Researcher: The target is 5-formyltetrahydrofolate cyclo-ligase from Ruminococcus.

Target sequence: MIEQTAAKQALRQEMRRRRKAMPPEEKAAGEQRLCRWFLESSYYRNCRQLFCFVALPQEPETRGILRQALADGKIVAVPRCLPERRMAFHQLNREVPLEQQLLSGSFGVAEPQETLPVITPQPEQAPLCLVPGLAFDRKGSRLGYGAGYYDRFLAAYPFLLKIGCALTPFLTDCVPTEPTDQRLDGIATESSLEVWNG

Starting minibinder: QKLSEYNLSTLQEVVFFAEDDDGEIFKFIARFRLTEDGGFSIKELKVFYPNGSEAYSGELADFRRMYKHELEFHIEAKKQELLAAQ

Structure prediction before any mutation:
């Protein structure tokens, strides 16, 4: 417990240093390739529900994925942070431009309007979640930002196809894990989309 | 009761600590202005890791997203202190 906590914090600090050092042009090119790999995949084609974050500046950009998924007729939901480290995913309206459905609020963080319907993953809809994080490994482990929002959400829906979203400098050989951490099913990077245990 | 023009024009500050899911404690310093509609606007945020190092500016969006409700709680508490002192 304490040893894993220190290892996690050390890895978080290293990954944040890498985010700071990444040239913006490299980030932009990488996230465009990541978007293309994801959108061209059979996993994207087959999913009917997409649960996807609205990227912060230091995350791989997701607005292109969100717009394309809406244009493709998918059910698309984005998260709003709730008290007690929970998230509600609100379904976007495909008839409204994406930016008009998001609020920046007092925090400067884009979240969906609260009036949009809250939805949950439904197994018959082949739901897929793109999952953000600071670091990932190829064994399905993810290092989050430390608040536990995604760990709680993913634990509630074990049938969800869980795909990490990261550029390759944020892959590592081994992410420190806890027994309660949710294992991802795959990872989308600028180089490939990999799904394990299929 | 409404906030005075002085309190609305003044850059306010809260300092607080918040715990992550692993039990590590971060220090937050938020400077903000209160607005007439009862809201607020954060003008500067500083966050310090448990080892004392300051989070760089590129990390602050992460902290705003993850600790949104803690920020709201402490800012609202400051607002109530100001109202009580008027």
């Amino acid at each position: 417990m304490i040893e894993q906590t220190a290892a996690k914090q050390a890895l978080r600090q290293e990954m944040r240093r890498r985010r700071k050092a990444m040239p913006p042009e490299e980030k932009a090119a990488g996230e465009q390739r990541l978007c293309r790999w994801f959108l061209e995949s059979s996993y994207y084609r087959n999913c009917r529900q997409l649960f996807c974050f609205v990227a912060l500046p230091q995350e791989p950009e997701t607005r292109g994925i969100l717009r394309q998924a809406l244009a493709d007729g998918k059910i698309v939901a984005v998260p709003r942070c709730l008290p007690e480290r929970r998230m509600a995913f609100h379904q976007l309206n495909r008839e409204v431009p994406l930016e008009q459905q998001l609020l920046s609020g007092s925090f400067g963080v884009a979240e969906p309007q609260e009036t949009l319907p809250v939805i949950t993953p439904q197994p018959e809809q082949a739901p897929l979640c793109l999952v953000p994080g600071l670091a990932f490994d190829r064994k399905g482990s993810r290092l989050g930002y430390g608040a536990g929002y995604y760990d709680r959400f993913l634990a509630a829906y074990p049938f969800l196809l869980k795909i990490g979203c990261a550029l390759t400098p944020f892959l590592t050989d081994c992410v420190p894990t806890e027994p309660t951490d949710q294992r991802l099913d795959g990872i989308a990077t600028e180089s490939s989309l990999e799904v394990w245990n299929g | 009761q409404k906030l005075s023009e002085y309190n609305l024009s003044t850059l306010q500050e809260v300092v607080f600590f918040a715990e992550d899911d692993d039990g590590e404690i971060f220090k937050f310093i938020a400077r903000f202005r209160l607005t007439e509609d009862g809201g607020f606007s954060i003008k500067e945020l500083k966050v310090f890791y448990p080892n004392g190092s300051e989070a760089y500016s590129g990390e602050l969006a992460d902290f705003r997203r993850m600790y949104k409700h803690e920020l709201e709680f402490h800012i609202e508490a400051k607002k109530q202190e100001l109202l009580a002192a008027q």

Modeller: Every structure and binding outcome here is computed, and nothing is measured.

Researcher: The first step changes the binder from F to Y at position 40 in strand 3, with A to M at position 61 and K to R at position 68 in helix 2. What happens?

Modeller: Predicted binding is essentially unchanged, so the start remains our template, the best design so far. Binder Y40 stays against target S106 and F107, while M61 reaches beyond target L56 to P57 and G108. R68 keeps the salt bridge to target E111 but loses a hydrogen bond to the target's C81 backbone.

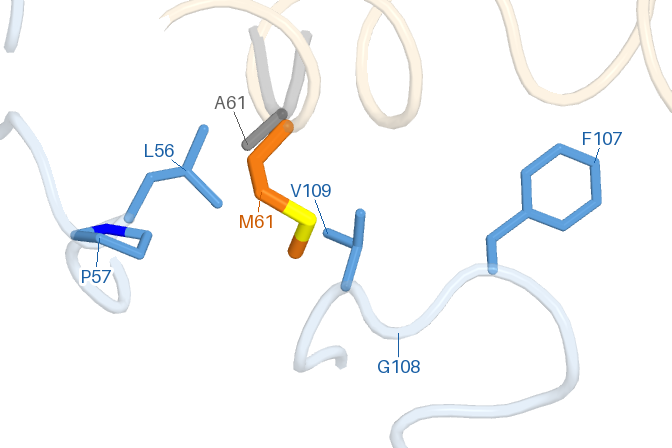
A to M at position 61, with the old side chain gray, the new one orange, and target L56, P57, F107, G108 and V109 blue. The close-ups each come from a single predicted structure, whose polar contacts are dashed; some don't hold up in repeat predictions, and the text doesn't count them.

Researcher: And E to D at position 19, in strand 1?

Modeller: The calculation has no real preference, and the template stays. Either residue hydrogen-bonds to target R85 through its backbone, which a shorter side chain can leave intact.

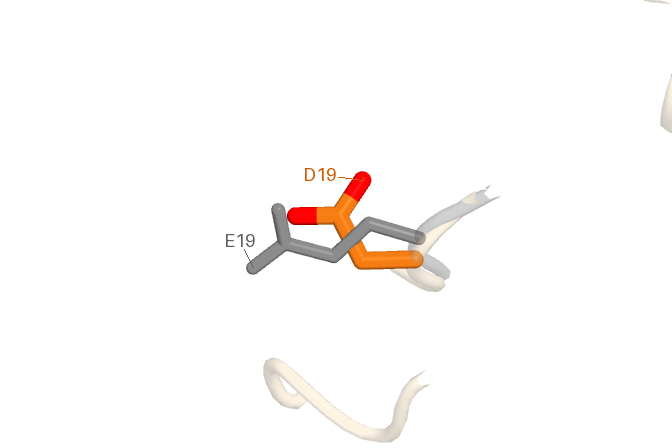
E to D at position 19, with no target residue near enough to draw.

Researcher: What about D to E at position 62 and L to M at position 71, both in helix 2?

Modeller: The pair is predicted to boost binding and becomes the template. Binder D62 bridges to target R19 but sits near the target's negative E59. The longer E62 sheds that likely repulsion and pairs with both target R16 and R19. Position 71 rests on target F107 either way. The charge pairing is a plausible cause, though neither change is tested alone.

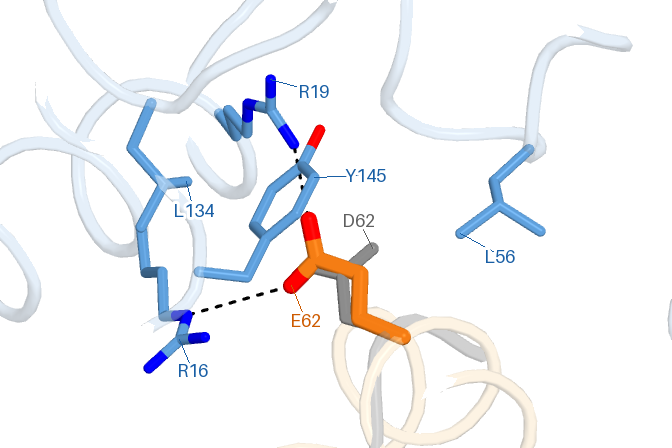
D to E at position 62, among target R16, R19, L56 and Y145.

Researcher: Next come two loop changes, D to N at position 21 and Y to A at position 56.

Modeller: They perform about like the template in silico and are not kept. Binder N21 retains the backbone hydrogen bond with target G146 and trades a salt bridge to target R152 for a hydrogen bond. A56 gives up the tyrosine's hold on target K20, which appears dispensable in this combination.

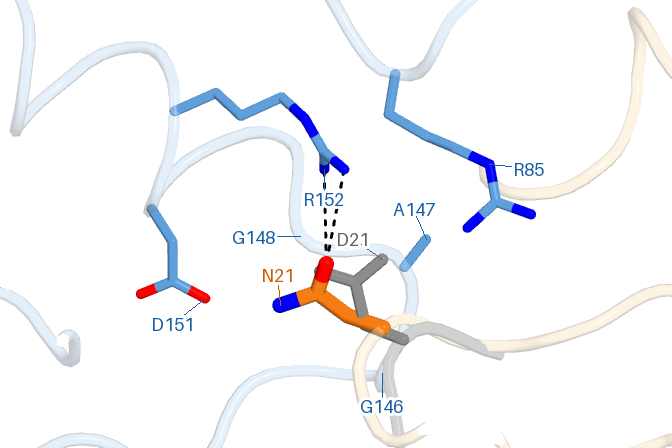
D to N at position 21, beside target G146, A147, G148 and R152.

Researcher: How does D to Y at position 22, in a loop, fare with F to E at position 63, in helix 2?

Modeller: The modelled interaction gets weaker, so both are dropped. Binder D22 forms salt bridges with target K8 and R12, where tyrosine offers only hydrogen bonds and packing. E63 gains a bridge to target R16, which the phenylalanine only grazes. Losing the loop's charge may outweigh that gain, but the two effects cannot be separated.

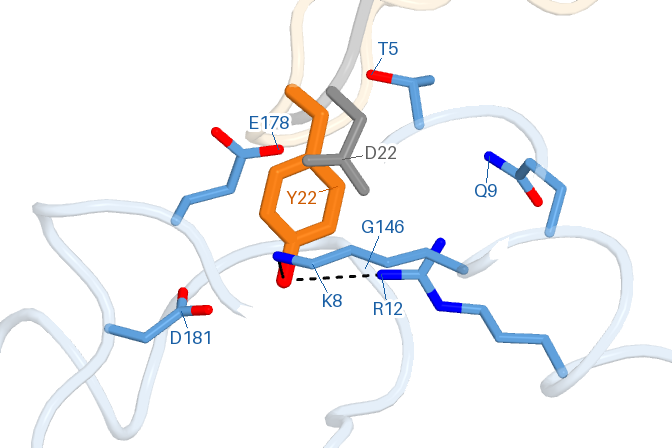
D to Y at position 22, near target K8, R12 and E178.

Researcher: What does E to D at position 59 of the binder, in helix 2, do alone?

Modeller: Predicted binding is greatly improved, and this becomes the template. The shorter acid still lies against target R16 but loses its salt bridge there, while binder R64 gains contact with target V109. These contacts do not explain so large a gain.

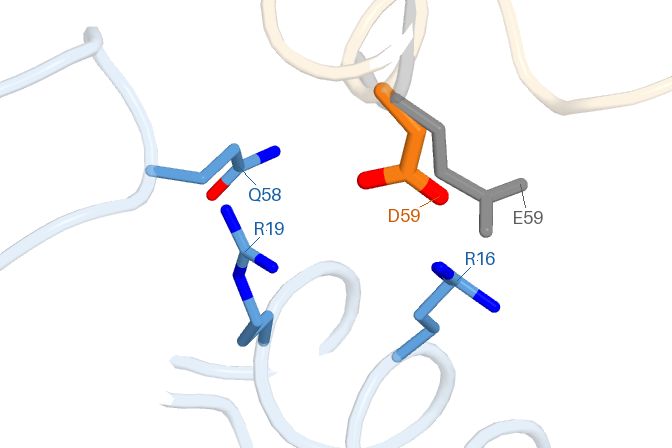
E to D at position 59, with target R16, R19 and Q58.

Researcher: And A to W at position 61, in the same helix?

Modeller: Tryptophan is favored by the calculation and carried forward. Alanine touches only target L56, whereas the indole also covers P57, G108 and V109. Methionine reaches most of that patch with no net benefit in the first step, so the broad, rigid ring may fit better, or methionine's companion changes may mask a gain.

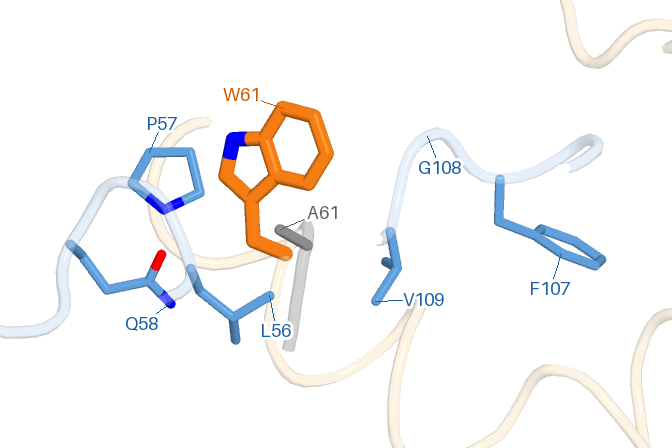
A to W at position 61, against target L56, P57, G108 and V109.

Researcher: Suppose we combine E to D at position 19 with D to L at position 59.

Modeller: That is predicted to diminish binding sharply, and the template stands. In this template, binder D59 touches target R16 and forms a salt bridge with R19. Leucine makes no lasting contact, and binder E62 loses its own bridge to target R19. Since the change at 19 is neutral alone in an earlier step, the likely cause is removing an acid beside these arginines.

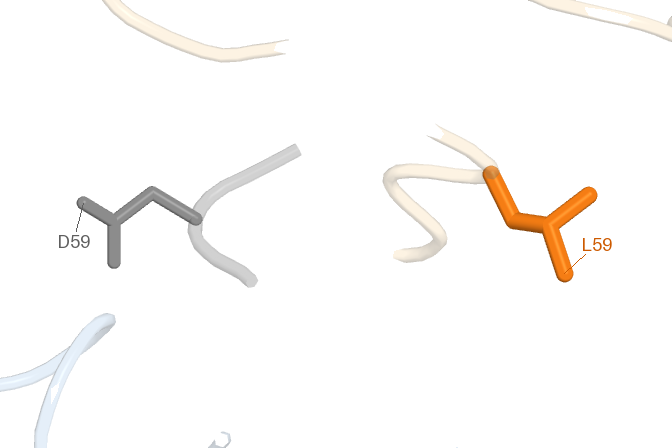
D to L at position 59, with the old binder overlaid on the new pose and no target residue close enough to show.

Researcher: What comes of I to L at position 75, farther along helix 2?

Modeller: The modelled interaction holds about steady, so the template keeps isoleucine. Leucine reaches target F107, which isoleucine does not reliably touch, but binder F40 loses its packing against target S106 and F107. One contact may simply offset the other.

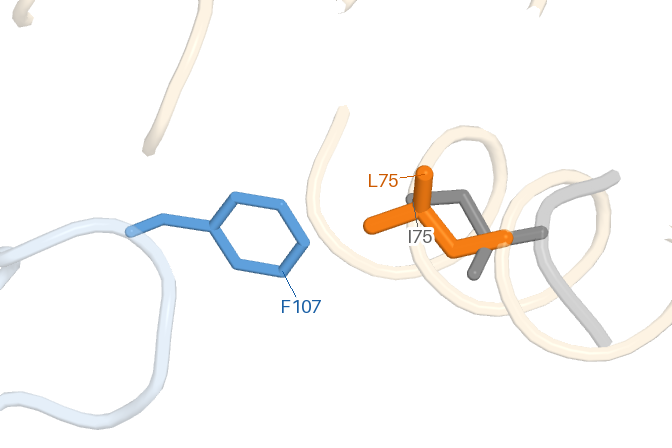
I to L at position 75, next to target F107.

Researcher: What about E to A at position 19?

Modeller: Predicted binding is again about unchanged, as is the template. Alanine preserves the backbone hydrogen bond to target R85. Together with the aspartate result, this suggests that side-chain charge and length matter little here.

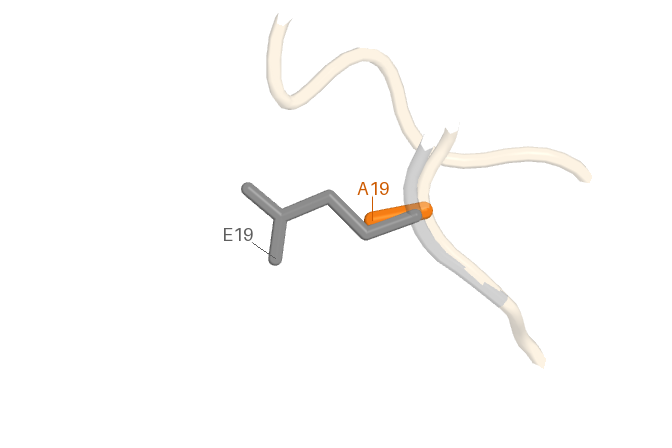
E to A at position 19, with no target residue in drawing range.

Researcher: The next step pairs Y to H at position 49, in a loop, with M to W at position 66, in helix 2.

Modeller: It underperforms in silico and is set aside. Binder H49 loses the tyrosine's contact with target R16 and only brushes Q13. W66 adds packing against target C81 and Y150 but lacks the backbone hydrogen bond to Y149. Binder D59 and E62 also both lose their bridges to target R19, so the added packing may come at the cost of polar contacts.

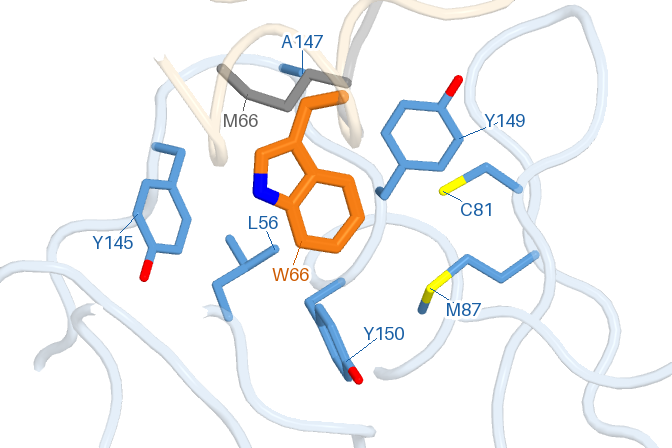
M to W at position 66, among target C81, Y145, A147, Y149 and Y150.

Researcher: Within helix 2, what follows from E to K at position 62, R to K at position 64 and E to L at position 70?

Modeller: The modelled interaction gets much weaker, and none is kept. Binder K62 puts a positive charge where glutamate pairs with target R16 and R19. K64 loses arginine's hydrogen bond to the target's F107 backbone, and L70 forfeits the salt bridge to target R85. Stripping acids from a face that meets arginines probably hurts, though each change's share is unknown.

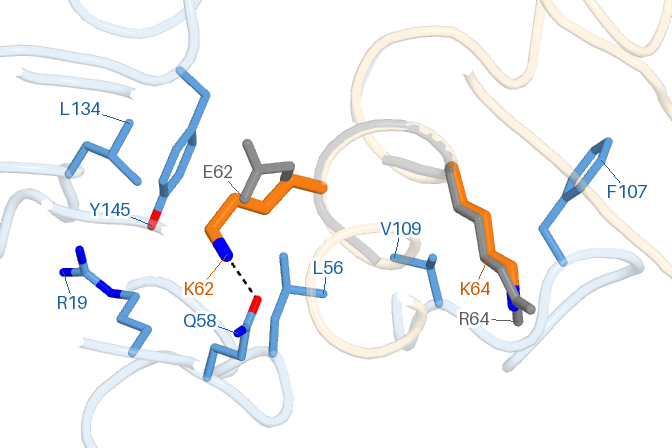
E to K at position 62 and R to K at position 64, with target R19, Q58, F107 and Y145.

Researcher: Now take Y to D at position 49 and Y to F at position 56, both loop sites, plus R to F at position 65 in helix 2.

Modeller: These are strongly disfavored by the calculation, leaving the template as it is. Binder D49 lets go of target R16, and the ring at 56 shifts from target K20 to R16. F65 touches target C81 and V109 but cannot replace arginine's salt bridge to target E59. Both binder bridges to target R19 vanish too, so several lost charge pairs may contribute.

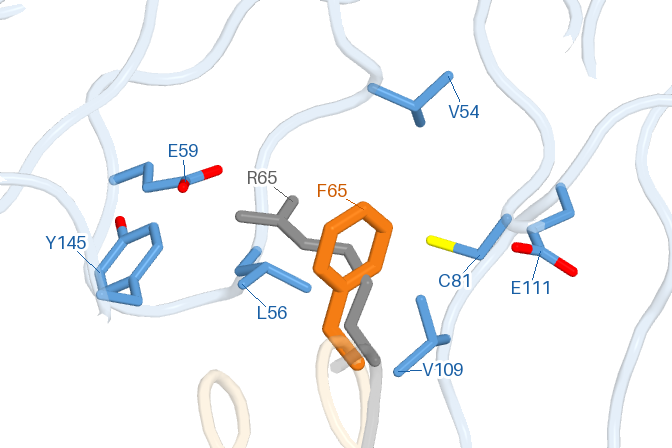
R to F at position 65, near target L56, E59, C81 and V109.

Researcher: How about D to L at position 20, in strand 1?

Modeller: Predicted binding is reduced, so aspartate stays. Its hydrogen bond to target Q9 gives way to leucine packing against target G146, and neighboring binder contacts rearrange. A small polar residue seems to suit this spot better than a hydrophobic one.

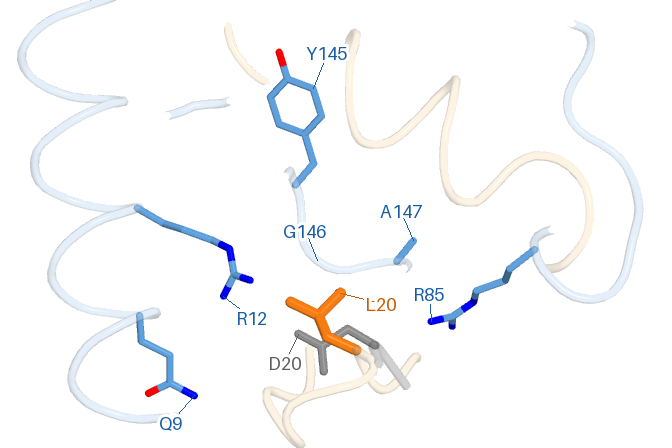
D to L at position 20, with target Q9, R12 and G146.

Researcher: What happens with I to L at position 42 in strand 3, plus M to D at position 66 and H to F at position 69 in helix 2?

Modeller: The trio outperforms the template in silico and replaces it. Binder L42 stays on target F107. D66 loses methionine's contact with target Y145, which binder R65 now touches, but keeps the backbone hydrogen bond to target Y149. F69 gives up a hydrogen bond to the target's C81 backbone while still covering C81, L82 and P83. A nonpolar ring may suit that patch, and another acid may suit this arginine-rich site, but no single change can take the credit.

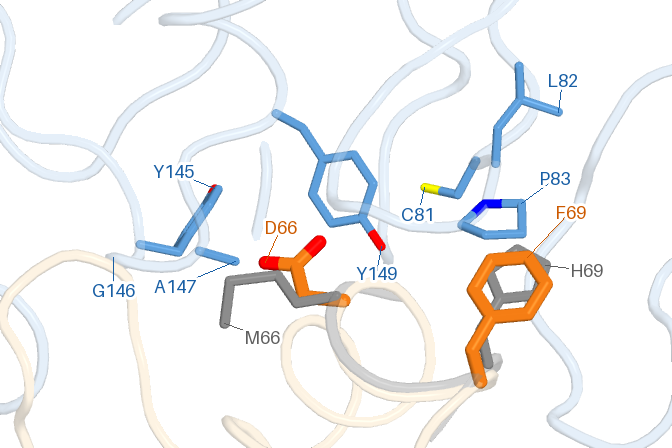
M to D at position 66 and H to F at position 69, beside target C81, L82, P83, A147 and Y149.

Researcher: And F to L at position 63 with E to P at position 72, both in helix 2?

Modeller: Predicted binding is greatly reduced, so neither is adopted. Local contacts hardly differ: binder L63 still only skims target R16, and P72 still meets target F107. Farther away, binder D22 loses its bridge to target R12, and Y49 and Y56 slip off target R16 and K20. Proline lacks the backbone hydrogen a helix relies on and may distort it, though the change at 63 could also matter.

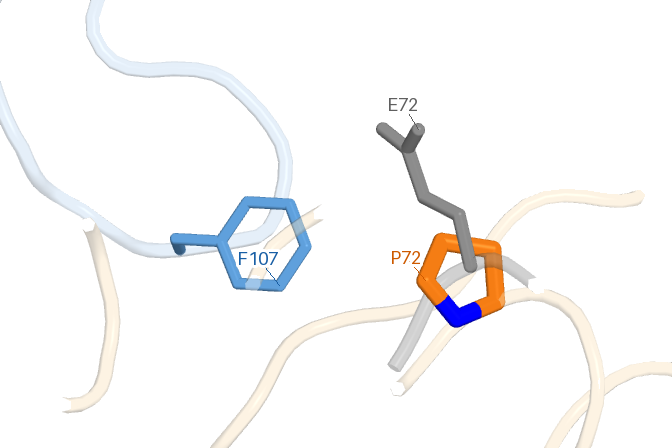
E to P at position 72, beside target F107.

Researcher: Which design comes out best overall?

Modeller: The last template, which far outperforms the start in silico and has a confidently predicted interface. It carries the new binder residues L42, D59, W61, E62, D66, F69 and M71.

Final sequence: QKLSEYNLSTLQEVVFFAEDDDGEIFKFIARFRLTEDGGFSLKELKVFYPNGSEAYSGDLWEFRRDYKFEMEFHIEAKKQELLAAQ

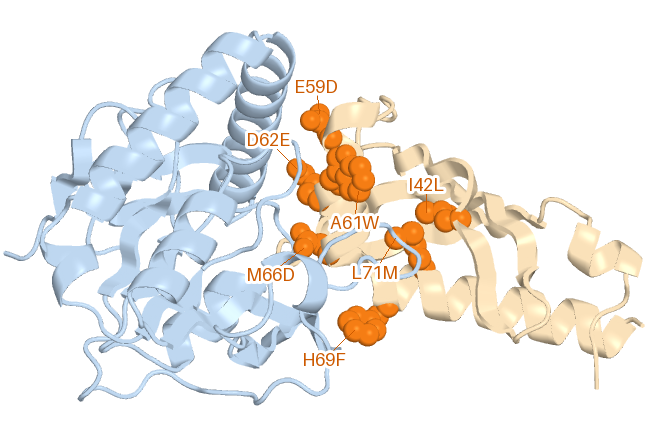
The whole final complex, with the target pale blue, the binder pale orange, and side chains that differ from the start as orange spheres.

Researcher: So what does this target want from a binder?

Modeller: The predictions favor matched charges along binder helix 2: a short acid at 59 and a longer one at 62 facing target R16 and R19, arginine at 65 facing target E59, and an acid at 70 facing target R85. They also favor keeping aspartate at binder positions 20 and 22, the latter pairing with target K8 and R12.

For packing, they favor a broad aromatic at binder position 61, over target L56, P57 and G108. The best design also sets F69 on target C81, L82 and P83, and gathers F40, L42 and M71 around target F107. Single changes support the choices at binder positions 20, 59 and 61, while the rest are inferred from combinations and contacts. Binder position 19 binds through its backbone in the models and tolerates both substitutes tried.

The calculations disfavor leucine at binder position 20, as well as combinations that put leucine at 59, lysine at 62, phenylalanine at 65, tryptophan at 66 or proline at 72. Above all, they argue against trading the salt bridges to target R19 for extra hydrophobic bulk.